A binder at this site on the acyl carrier protein of Burkholderia pseudomallei faced a mixed surface: leucines and a tyrosine on helices, bordered by charged side chains and loop. The chemical problem was to cover nonpolar groups without stranding polar ones away from water. All structures and binding effects here were computed, and none was measured.

Target: SASPAASPPQPGDAPAPARLHAYLRDKLSQVLKLPPERIETDASFASYGVDSIMAMALITALEKELGSLPKTLFFEHESIEELGEYLLERQGQERACHASNV

Starting nanobody, numbered sequentially: QVQLVESGGGSVQAGGSLRLSCAASGSTSSIKLFGWFRQAPGKEREGVAALKRAIGFEYYADSVKGRFTVSLDNAKNTVYLQMNSLKPEDTALYYCAAALTMPPDVLPPESYDYWGQGTQVTVSA

The two are predicted to dock like this:
């Protein structure tokens, strides 16, 4: 059967998609030098001027906390929503029996 | 530079629950990954659960999925392992571990830099 639901709410404790979106917004905010409220989760990264140099910087920062990521990450996933879906799906694939890192 | 201290171990009957705590101290801001491991007599140390600190992604060995939950209280620098529906096979010395860099695989013990002394969990039939 399914795992138990998350613990009771705590300060800053949000559902996994919302927490991940906030995390990604914060990272983009740092690299783009924009306030987080100026970053929409459904807007394309290209609309904020993310080029290949910025994408590599973002990937490097993310890898320190999330582990290895494809170099094409910001090309293949055009928004925080799309990137968040990928990261959640990938996290699910990394779970499982002892050696199931994929 | 990082110290980990487990607590909360003990004896319980099958079907019971226990919650383990692992208090981290020292240079804890550098920790990227927490792990829980266990070692039964005559067996190798095995990964049970892991938590990527930044966004709280949780990982579990198949043998404990649906029964164990890992969580983190960042304010207290304390990671927890809630163990429900315990079985005699869960009897082991349980260890908390921390890594300062994100490894490619979160369950091998070789991925972790710091270790606690362990807390005993005994589950009787």
């Amino acid at each position: 059967s399914a795992s138990p639901a998350a613990s009771p709410p705590q300060p800053g404790d949000a559902p996994a998609p919302a927490r991940l979106h906030a995390y990604l917004r914060d990272k983009l905010s740092q690299v783009l030098k924009l306030p987080p409220e100026r970053i929409e989760t459904d807007a394309s990264f290209a609309s904020y001027g993310v080029d290949s140099i910025m994408a590599m910087a973002l990937i490097t920062a993310l890898e320190k906390e999330l582990g290895s990521l494809p170099k094409t990450l910001f090309f293949e996933h055009e928004s925080i929503e799309e990137l968040g879906e990928y990261l959640l799906e990938r996290q699910g694939q990394e779970r499982a029996c002892h050696a199931s890192n994929v | 530079q990082v110290q980990l201290v487990e607590s909360g171990g003990g004896s319980v009957q099958a079907g019971g629950s226990l919650r383990l705590s692992c208090a981290a101290s020292g240079s804890t801001s550098s920790i990227k990954l927490f792990g829980w491991f266990r070692q039964a007599p005559g067996k190798e140390r095995e990964g049970v659960a892991a938590l990527k600190r930044a966004i709280g992604f949780e990982y579990y060995a198949d043998s404990v999925k649906g029964r164990f939950t890992v969580s983190l209280d960042n304010a207290k620098n304390t990671v927890y392992l809630q163990m429900n529906s315990l079985k005699p096979e869960d009897t082991a010395l349980y260890y908390c571990a921390a890594a300062l860099t994100m490894p490619p695989d979160v369950l091998p013990p070789e991925s972790y830099d710091y270790w606690g002394q362990g807390t005993q969990v005994t589950v009787s039939a």

Every mutation was in the nanobody and was made on the working design, the best so far.

## Mutant 1

A54R, M102I and L107P changed CDR2 and CDR3. Ala54 had packed on target Tyr23 and Glu65, Met102 on Gly67, and Leu107 on His98. Against the starting design, the trio was predicted to leave a far poorer binder. No reliable pose emerged. Arginine may have crowded a small space, or proline distorted CDR3.

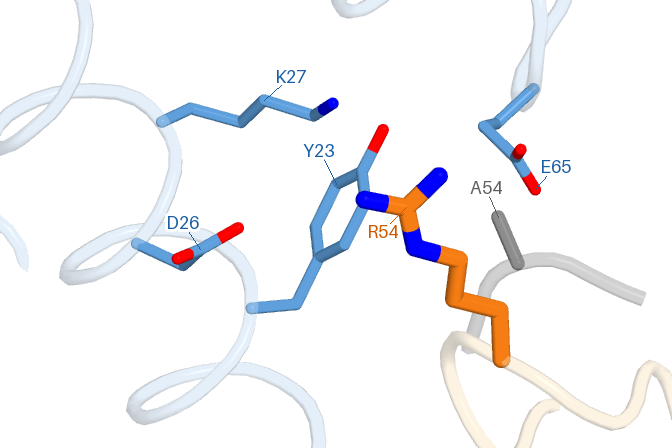
A54R near target Tyr23 and Glu65, with old side chains gray, new ones orange and target residues blue. These views use one predicted model apiece and draw its polar contacts as dashes; the text counts only contacts that most of the models share.

## Mutant 2

G56K, D105L and L107I came next. Gly56 had grazed target Arg19, Asp105 had lacked a steady partner, and Leu107 had rested on His98. Carrying these, the binder was expected to attach much less firmly. Its placement was uncertain; lysine beside Arg19 might have brought charge repulsion.

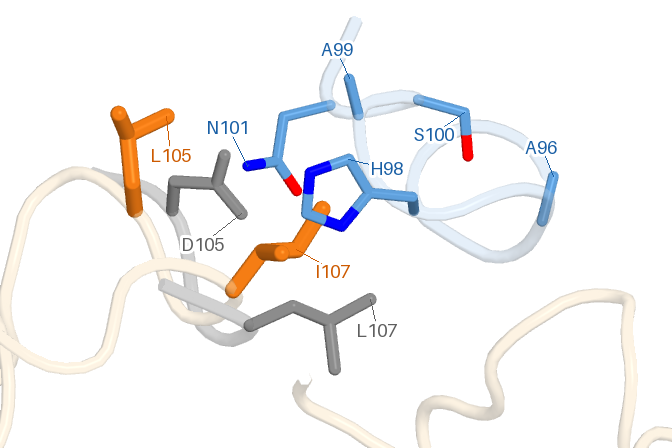
L107I and D105L, overlaid on the earlier pose, near target Ala96 and His98.

## Mutant 3

I55V and F57W altered CDR2. Ile55 had covered target Leu20, Tyr23 and Leu66 and hydrogen-bonded through its backbone to Arg19; Phe57 had lain against Gln91. Predicted affinity was far higher, and this became the working design.

Val55 kept those contacts except Leu20, while Trp57 reached Leu20, Leu87 and Gln91. Binder Glu58 lost a backbone bond to Gln91. The larger ring plausibly buried more nonpolar surface, though neither mutation was tried alone.

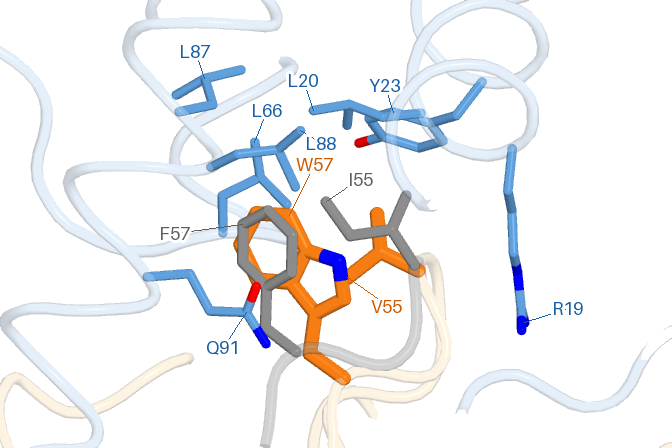
I55V and F57W among target Leu20, Tyr23, Leu66, Leu87 and Gln91.

## Mutant 4

K52G accompanied W57L. In CDR2, Lys52 had formed a salt bridge with target Glu94 and a hydrogen bond to the Leu66 backbone; Trp57 had covered Leu20, Leu87 and Gln91. The pair was predicted to make a much poorer binder, with no dependable pose. Losing either the charged anchor or the broad ring could have been responsible.

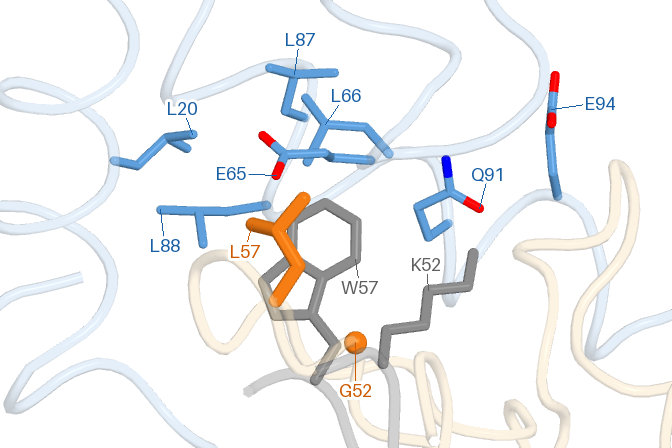
W57L and K52G near target Leu66, Leu87 and Glu94.

## Mutant 5

K52S and Y59V replaced both binder partners of target Glu94: the lysine, and a tyrosine that had hydrogen-bonded to it and also touched Gln91 and Arg95. Modelled attachment was far less firm, and the pose was unresolved. Both replacements were probably too short to reach the carboxylate.

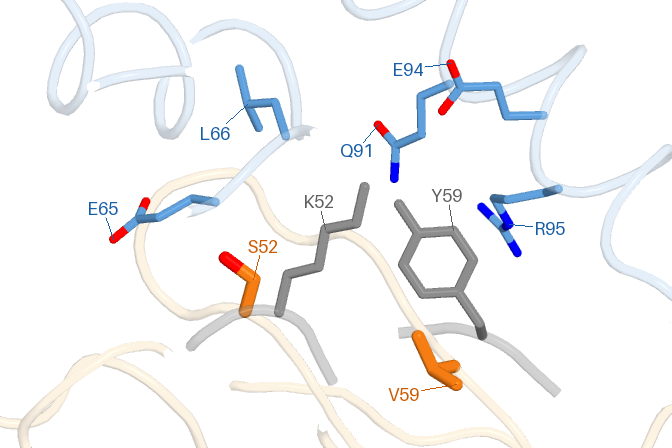
Y59V and K52S near target Glu94 and Arg95.

## Mutant 6

W57Y exchanged the ring over target Leu20, Leu87 and Gln91, while V106P changed a CDR3 residue that had skimmed Glu94. Computed affinity was much lower, without a trustworthy pose. A hydroxyl may have suited the leucines poorly, or proline may have constrained the loop.

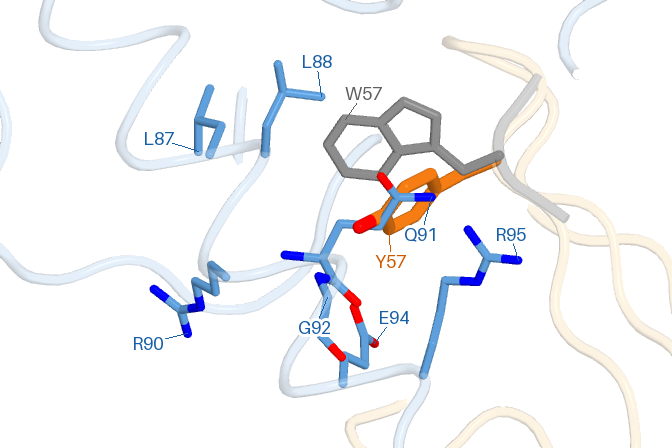
W57Y, overlaid on the earlier pose, near target Leu87 and Gln91.

## Mutant 7

K32A, V55I and E58S were combined. Lys32 in CDR1 had salt-bridged target Glu65, Val55 had touched Arg19, Tyr23 and Leu66, and the Glu58 backbone had bonded to Arg95. The prediction was a far poorer binder.

The pose shifted. Ala32 only brushed Lys64, Ile55 kept Tyr23 and Leu66 but lacked the Arg19 bond, and Ser58 retained the Arg95 bond. No single loss clearly explained the drop.

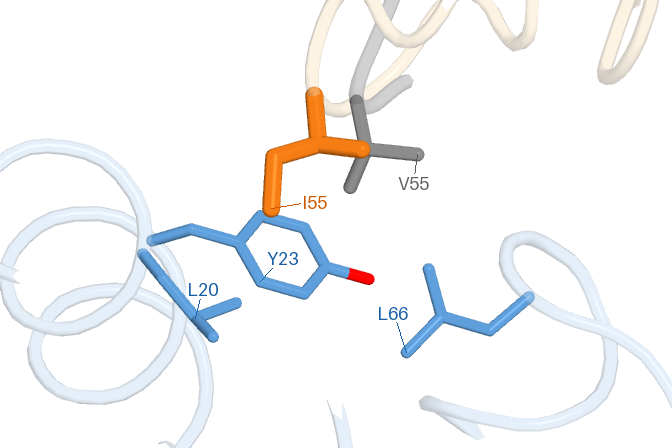
V55I beside target Leu20, Tyr23 and Leu66.

## Mutant 8

K32H, G56L and Y59F changed residues that had respectively paired with target Glu65, grazed Arg19 and hydrogen-bonded to Glu94. The binder was expected to attach about as firmly, so the working design stood.

His32 packed on Lys64, Leu56 found no lasting partner, and Phe59 lay against Glu94, Arg95 and His98. Apparently the Glu65 salt bridge and the tyrosine hydroxyl were dispensable in this combination.

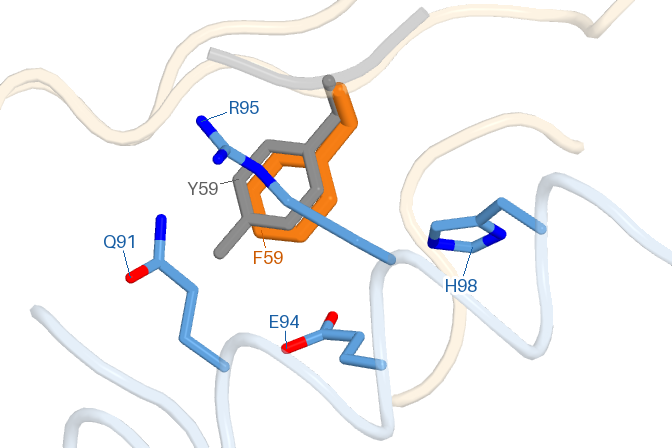
Y59F near target Glu94, Arg95 and His98.

## Mutant 9

K52N and E58L replaced the lysine linking target Leu66 and Glu94, and the glutamate whose backbone had held Arg95. Predicted affinity fell sharply.

In a shifted pose, Asn52 bonded to the Glu65 backbone and Leu58 had no steady contact. Binder Val55 gained Leu20, but Tyr59 let go of Glu94. Leaving that carboxylate without either partner was a likely cost.

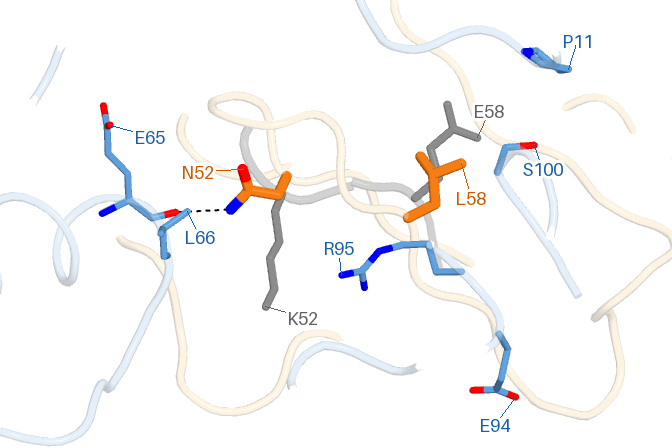
K52N and E58L near target Glu65, Leu66, Glu94 and Arg95.

## Mutant 10

G56P and E58S altered the glycine near target Arg19 and the glutamate bonded to Arg95. They were predicted to leave a much poorer binder, which could not be placed with confidence. Proline may have forbidden a backbone shape that CDR2 needed.

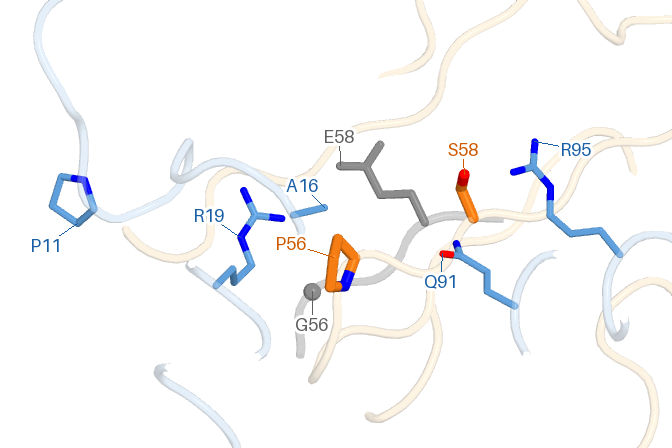
E58S and G56P near target Arg19, Gln91 and Arg95.

## Mutant 11

K32V, W57F and E58T replaced the binder's partners for target Glu65, the Leu20 and Leu87 patch, and Arg95. Modelled attachment was about equally firm, and none was kept.

Val32 grazed Lys64 and Glu65, Phe57 packed on Pro15, Leu87 and Gln91, and the Thr58 backbone bonded to Gln91 and Arg95. Binder Val55 traded Leu66 for Leu20. This rearrangement may have compensated for the smaller ring.

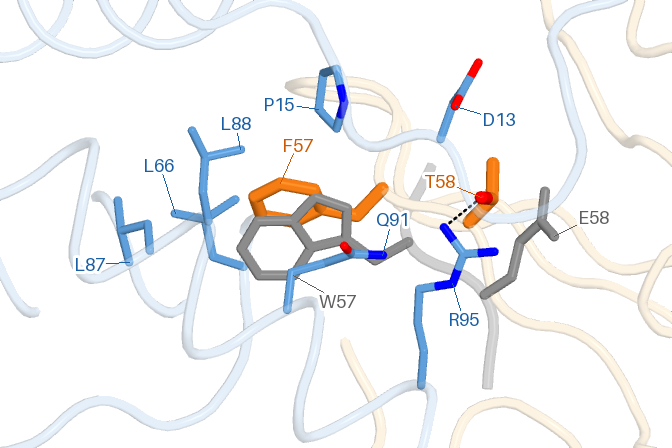
W57F and E58T near target Pro15, Leu87, Gln91 and Arg95.

## Mutant 12

K32V was paired with D105N. Lys32 had salt-bridged target Glu65, while Asp105 had made no steady contact. Computed affinity was higher, and both mutations entered the working design.

Val32 merely brushed Lys64, and Asn105 His98. These faint contacts did not explain the gain.

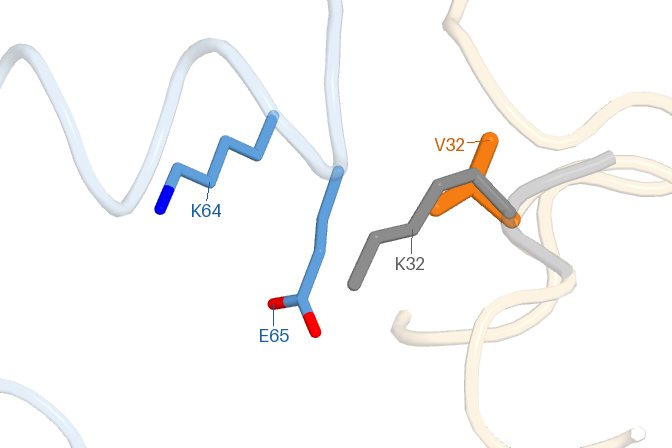
K32V near target Lys64 and Glu65.

## Mutant 13

K52P and E58R changed the lysine holding target Leu66 and Glu94, and a glutamate by then only skimming Gln91 and Arg95. A far poorer binder was predicted, with no credible pose. Proline could not supply the salt bridge, and the new arginine may have repelled Arg95.

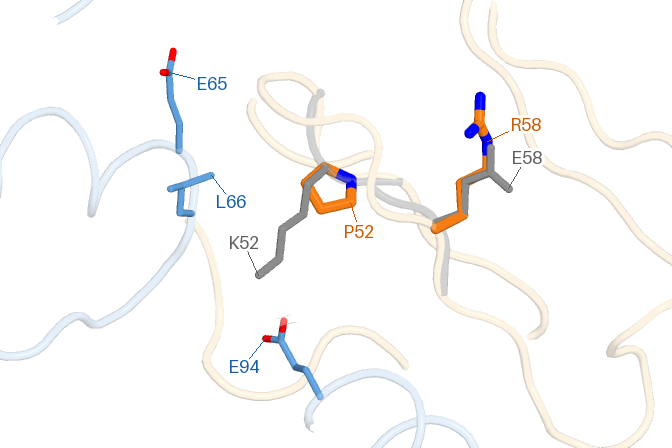
E58R and K52P, overlaid on the earlier pose, with target Glu65, Leu66 and Glu94.

## Mutant 14

A54L, V55Q and W57N rebuilt the CDR2 stretch that had covered target Leu20, Tyr23, Glu65, Leu66, Leu87 and Gln91. The binder was expected to attach far less firmly.

The pose moved. Leu54 packed on Tyr23 and Leu66, Gln55 bonded to the Leu66 backbone, and Asn57 to Glu94 and the Gln91 backbone. Binder Met102 added a backbone bond to Lys64. The new hydrogen bonds seemingly could not repay the lost cover over Leu20 and Leu87.

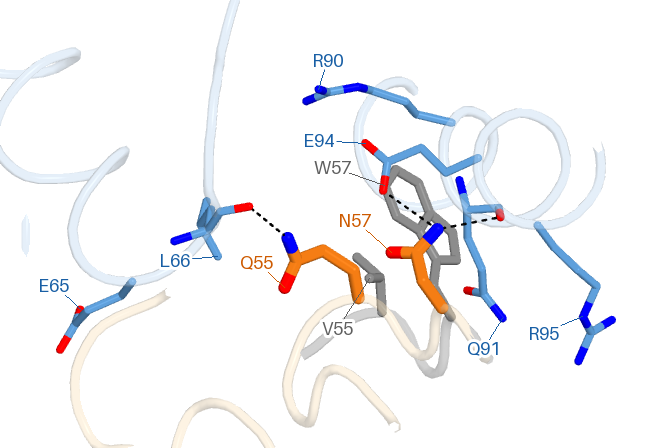
W57N and V55Q near target Leu66, Gln91 and Glu94, with the old binder overlaid on the new pose.

## Mutant 15

V55D, M102T and N105S went in together. Val55 had packed on target Tyr23 and Leu66, Met102 on Glu65 and Gly67, and Asn105 had grazed His98. Predicted affinity was much lower, and no pose was convincing. Burying aspartate against nonpolar side chains was a plausible penalty.

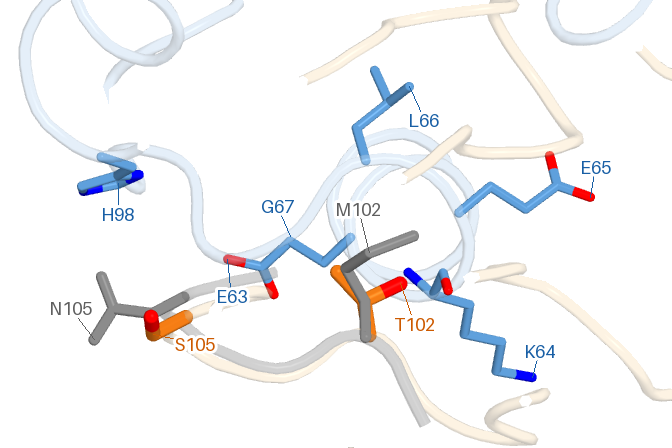
M102T and N105S, overlaid on the earlier pose, near target Glu65, Gly67 and His98.

## Mutant 16

A54P and V55K replaced neighbors that had both rested on target Tyr23, with Val55 also bonded to Arg19. The pair was predicted to give a far poorer binder, and its position remained uncertain. Lysine would have put charge on a hydrophobic patch, while proline may have strained the loop.

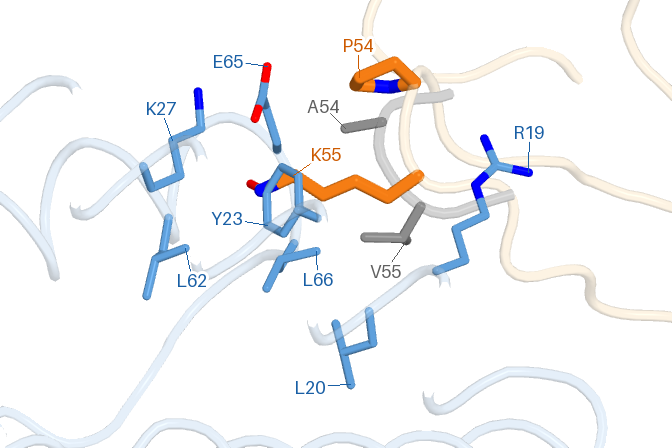
V55K and A54P, overlaid on the earlier pose, near target Arg19, Tyr23 and Leu66.

## Mutant 17

V55L, G56N and N105Y spanned CDR2 and CDR3. Val55 had touched target Arg19, Tyr23 and Leu66; Gly56 had grazed Arg19, and Asn105 His98. Modelled attachment was firmer, making this the working design.

In a shifted pose, Leu55 packed on Arg19, Leu20, Tyr23 and Leu66 without the backbone bond, while Asn56 stayed peripheral. Tyr105 lay along target Arg95, Ala96, Cys97 and His98. Binder Val106 gained a backbone bond to Ala96, and Trp57 exchanged Leu20 for Leu66. Fuller packing by both loops probably helped, though the credit could not be divided.

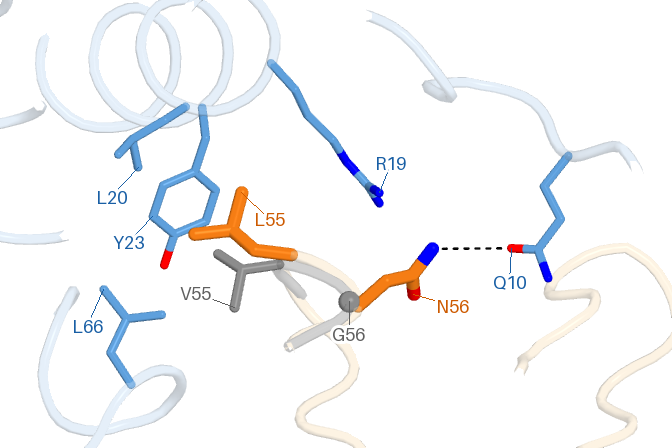
V55L and G56N near target Arg19, Leu20, Tyr23 and Leu66, with the old binder overlaid on the new pose.

## Mutant 18

N56G, V106S and P108W followed. Asn56 had skimmed target Arg19, Val106 had packed on and backbone-bonded to Ala96, and Pro108 had brushed Ala96 and His98. Computed affinity was far lower.

The pose changed, with Gly56 making no steady contact, Ser106 bonding to Glu94 and Trp108 touching Cys97. Binder Leu107 lost its backbone bond to Ala96, and Tyr59 its bond to Glu94. Disrupted backbone pairing along the target loop was a likely cause.

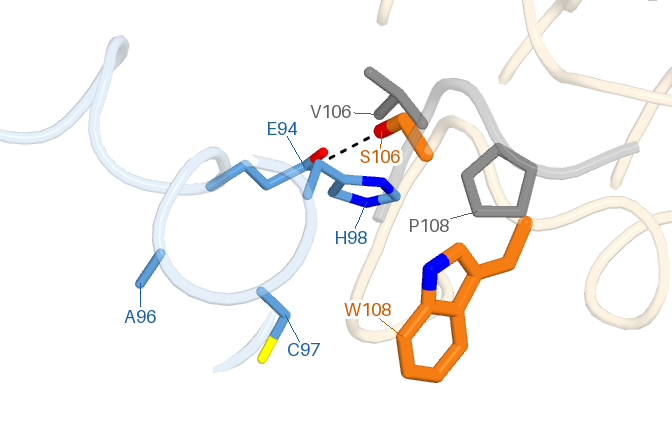
V106S and P108W near target Glu94, Ala96, Cys97 and His98.

## What the predictions favored

Mutant 17 was the best overall, carrying K32V, I55L, G56N, F57W and D105Y. It had a confidently modelled interface and was predicted to bind far better than the start.

Final design: QVQLVESGGGSVQAGGSLRLSCAASGSTSSIVLFGWFRQAPGKEREGVAALKRALNWEYYADSVKGRFTVSLDNAKNTVYLQMNSLKPEDTALYYCAAALTMPPYVLPPESYDYWGQGTQVTVSA

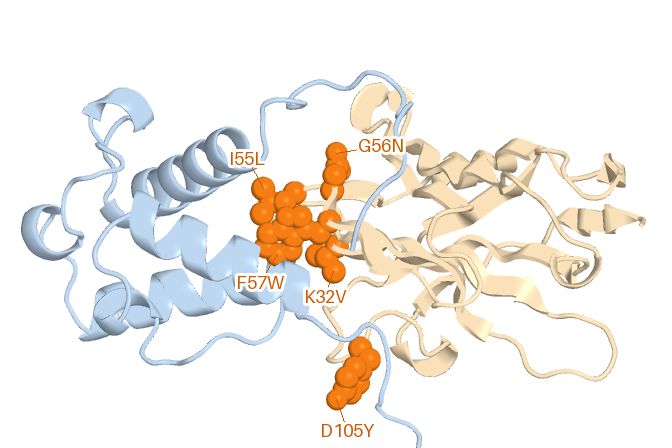
The final complex, with the target pale blue, the binder pale orange and side chains differing from the start as orange spheres.

The predictions favored nonpolar cover for target Leu20, Tyr23, Leu66 and Leu87, supplied by a small Ala54, an aliphatic residue at binder position 55 and tryptophan or phenylalanine at 57. Beside this patch, they favored Lys52 bridging target Glu94 and the Leu66 backbone, supported by an aromatic ring at 59. In CDR3, the best design placed Met102 on target Glu65 and Gly67, laid Tyr105 along Arg95 to His98, and paired the backbones of Val106 and Leu107 with Ala96. A salt bridge from binder position 32 appeared unnecessary.

The changes to avoid were replacing Lys52, putting polar or charged side chains at 55 or a nonaromatic one at 57, and adding prolines to the contacting loops. Each appeared only in mutants predicted to bind much more weakly, although always alongside other mutations.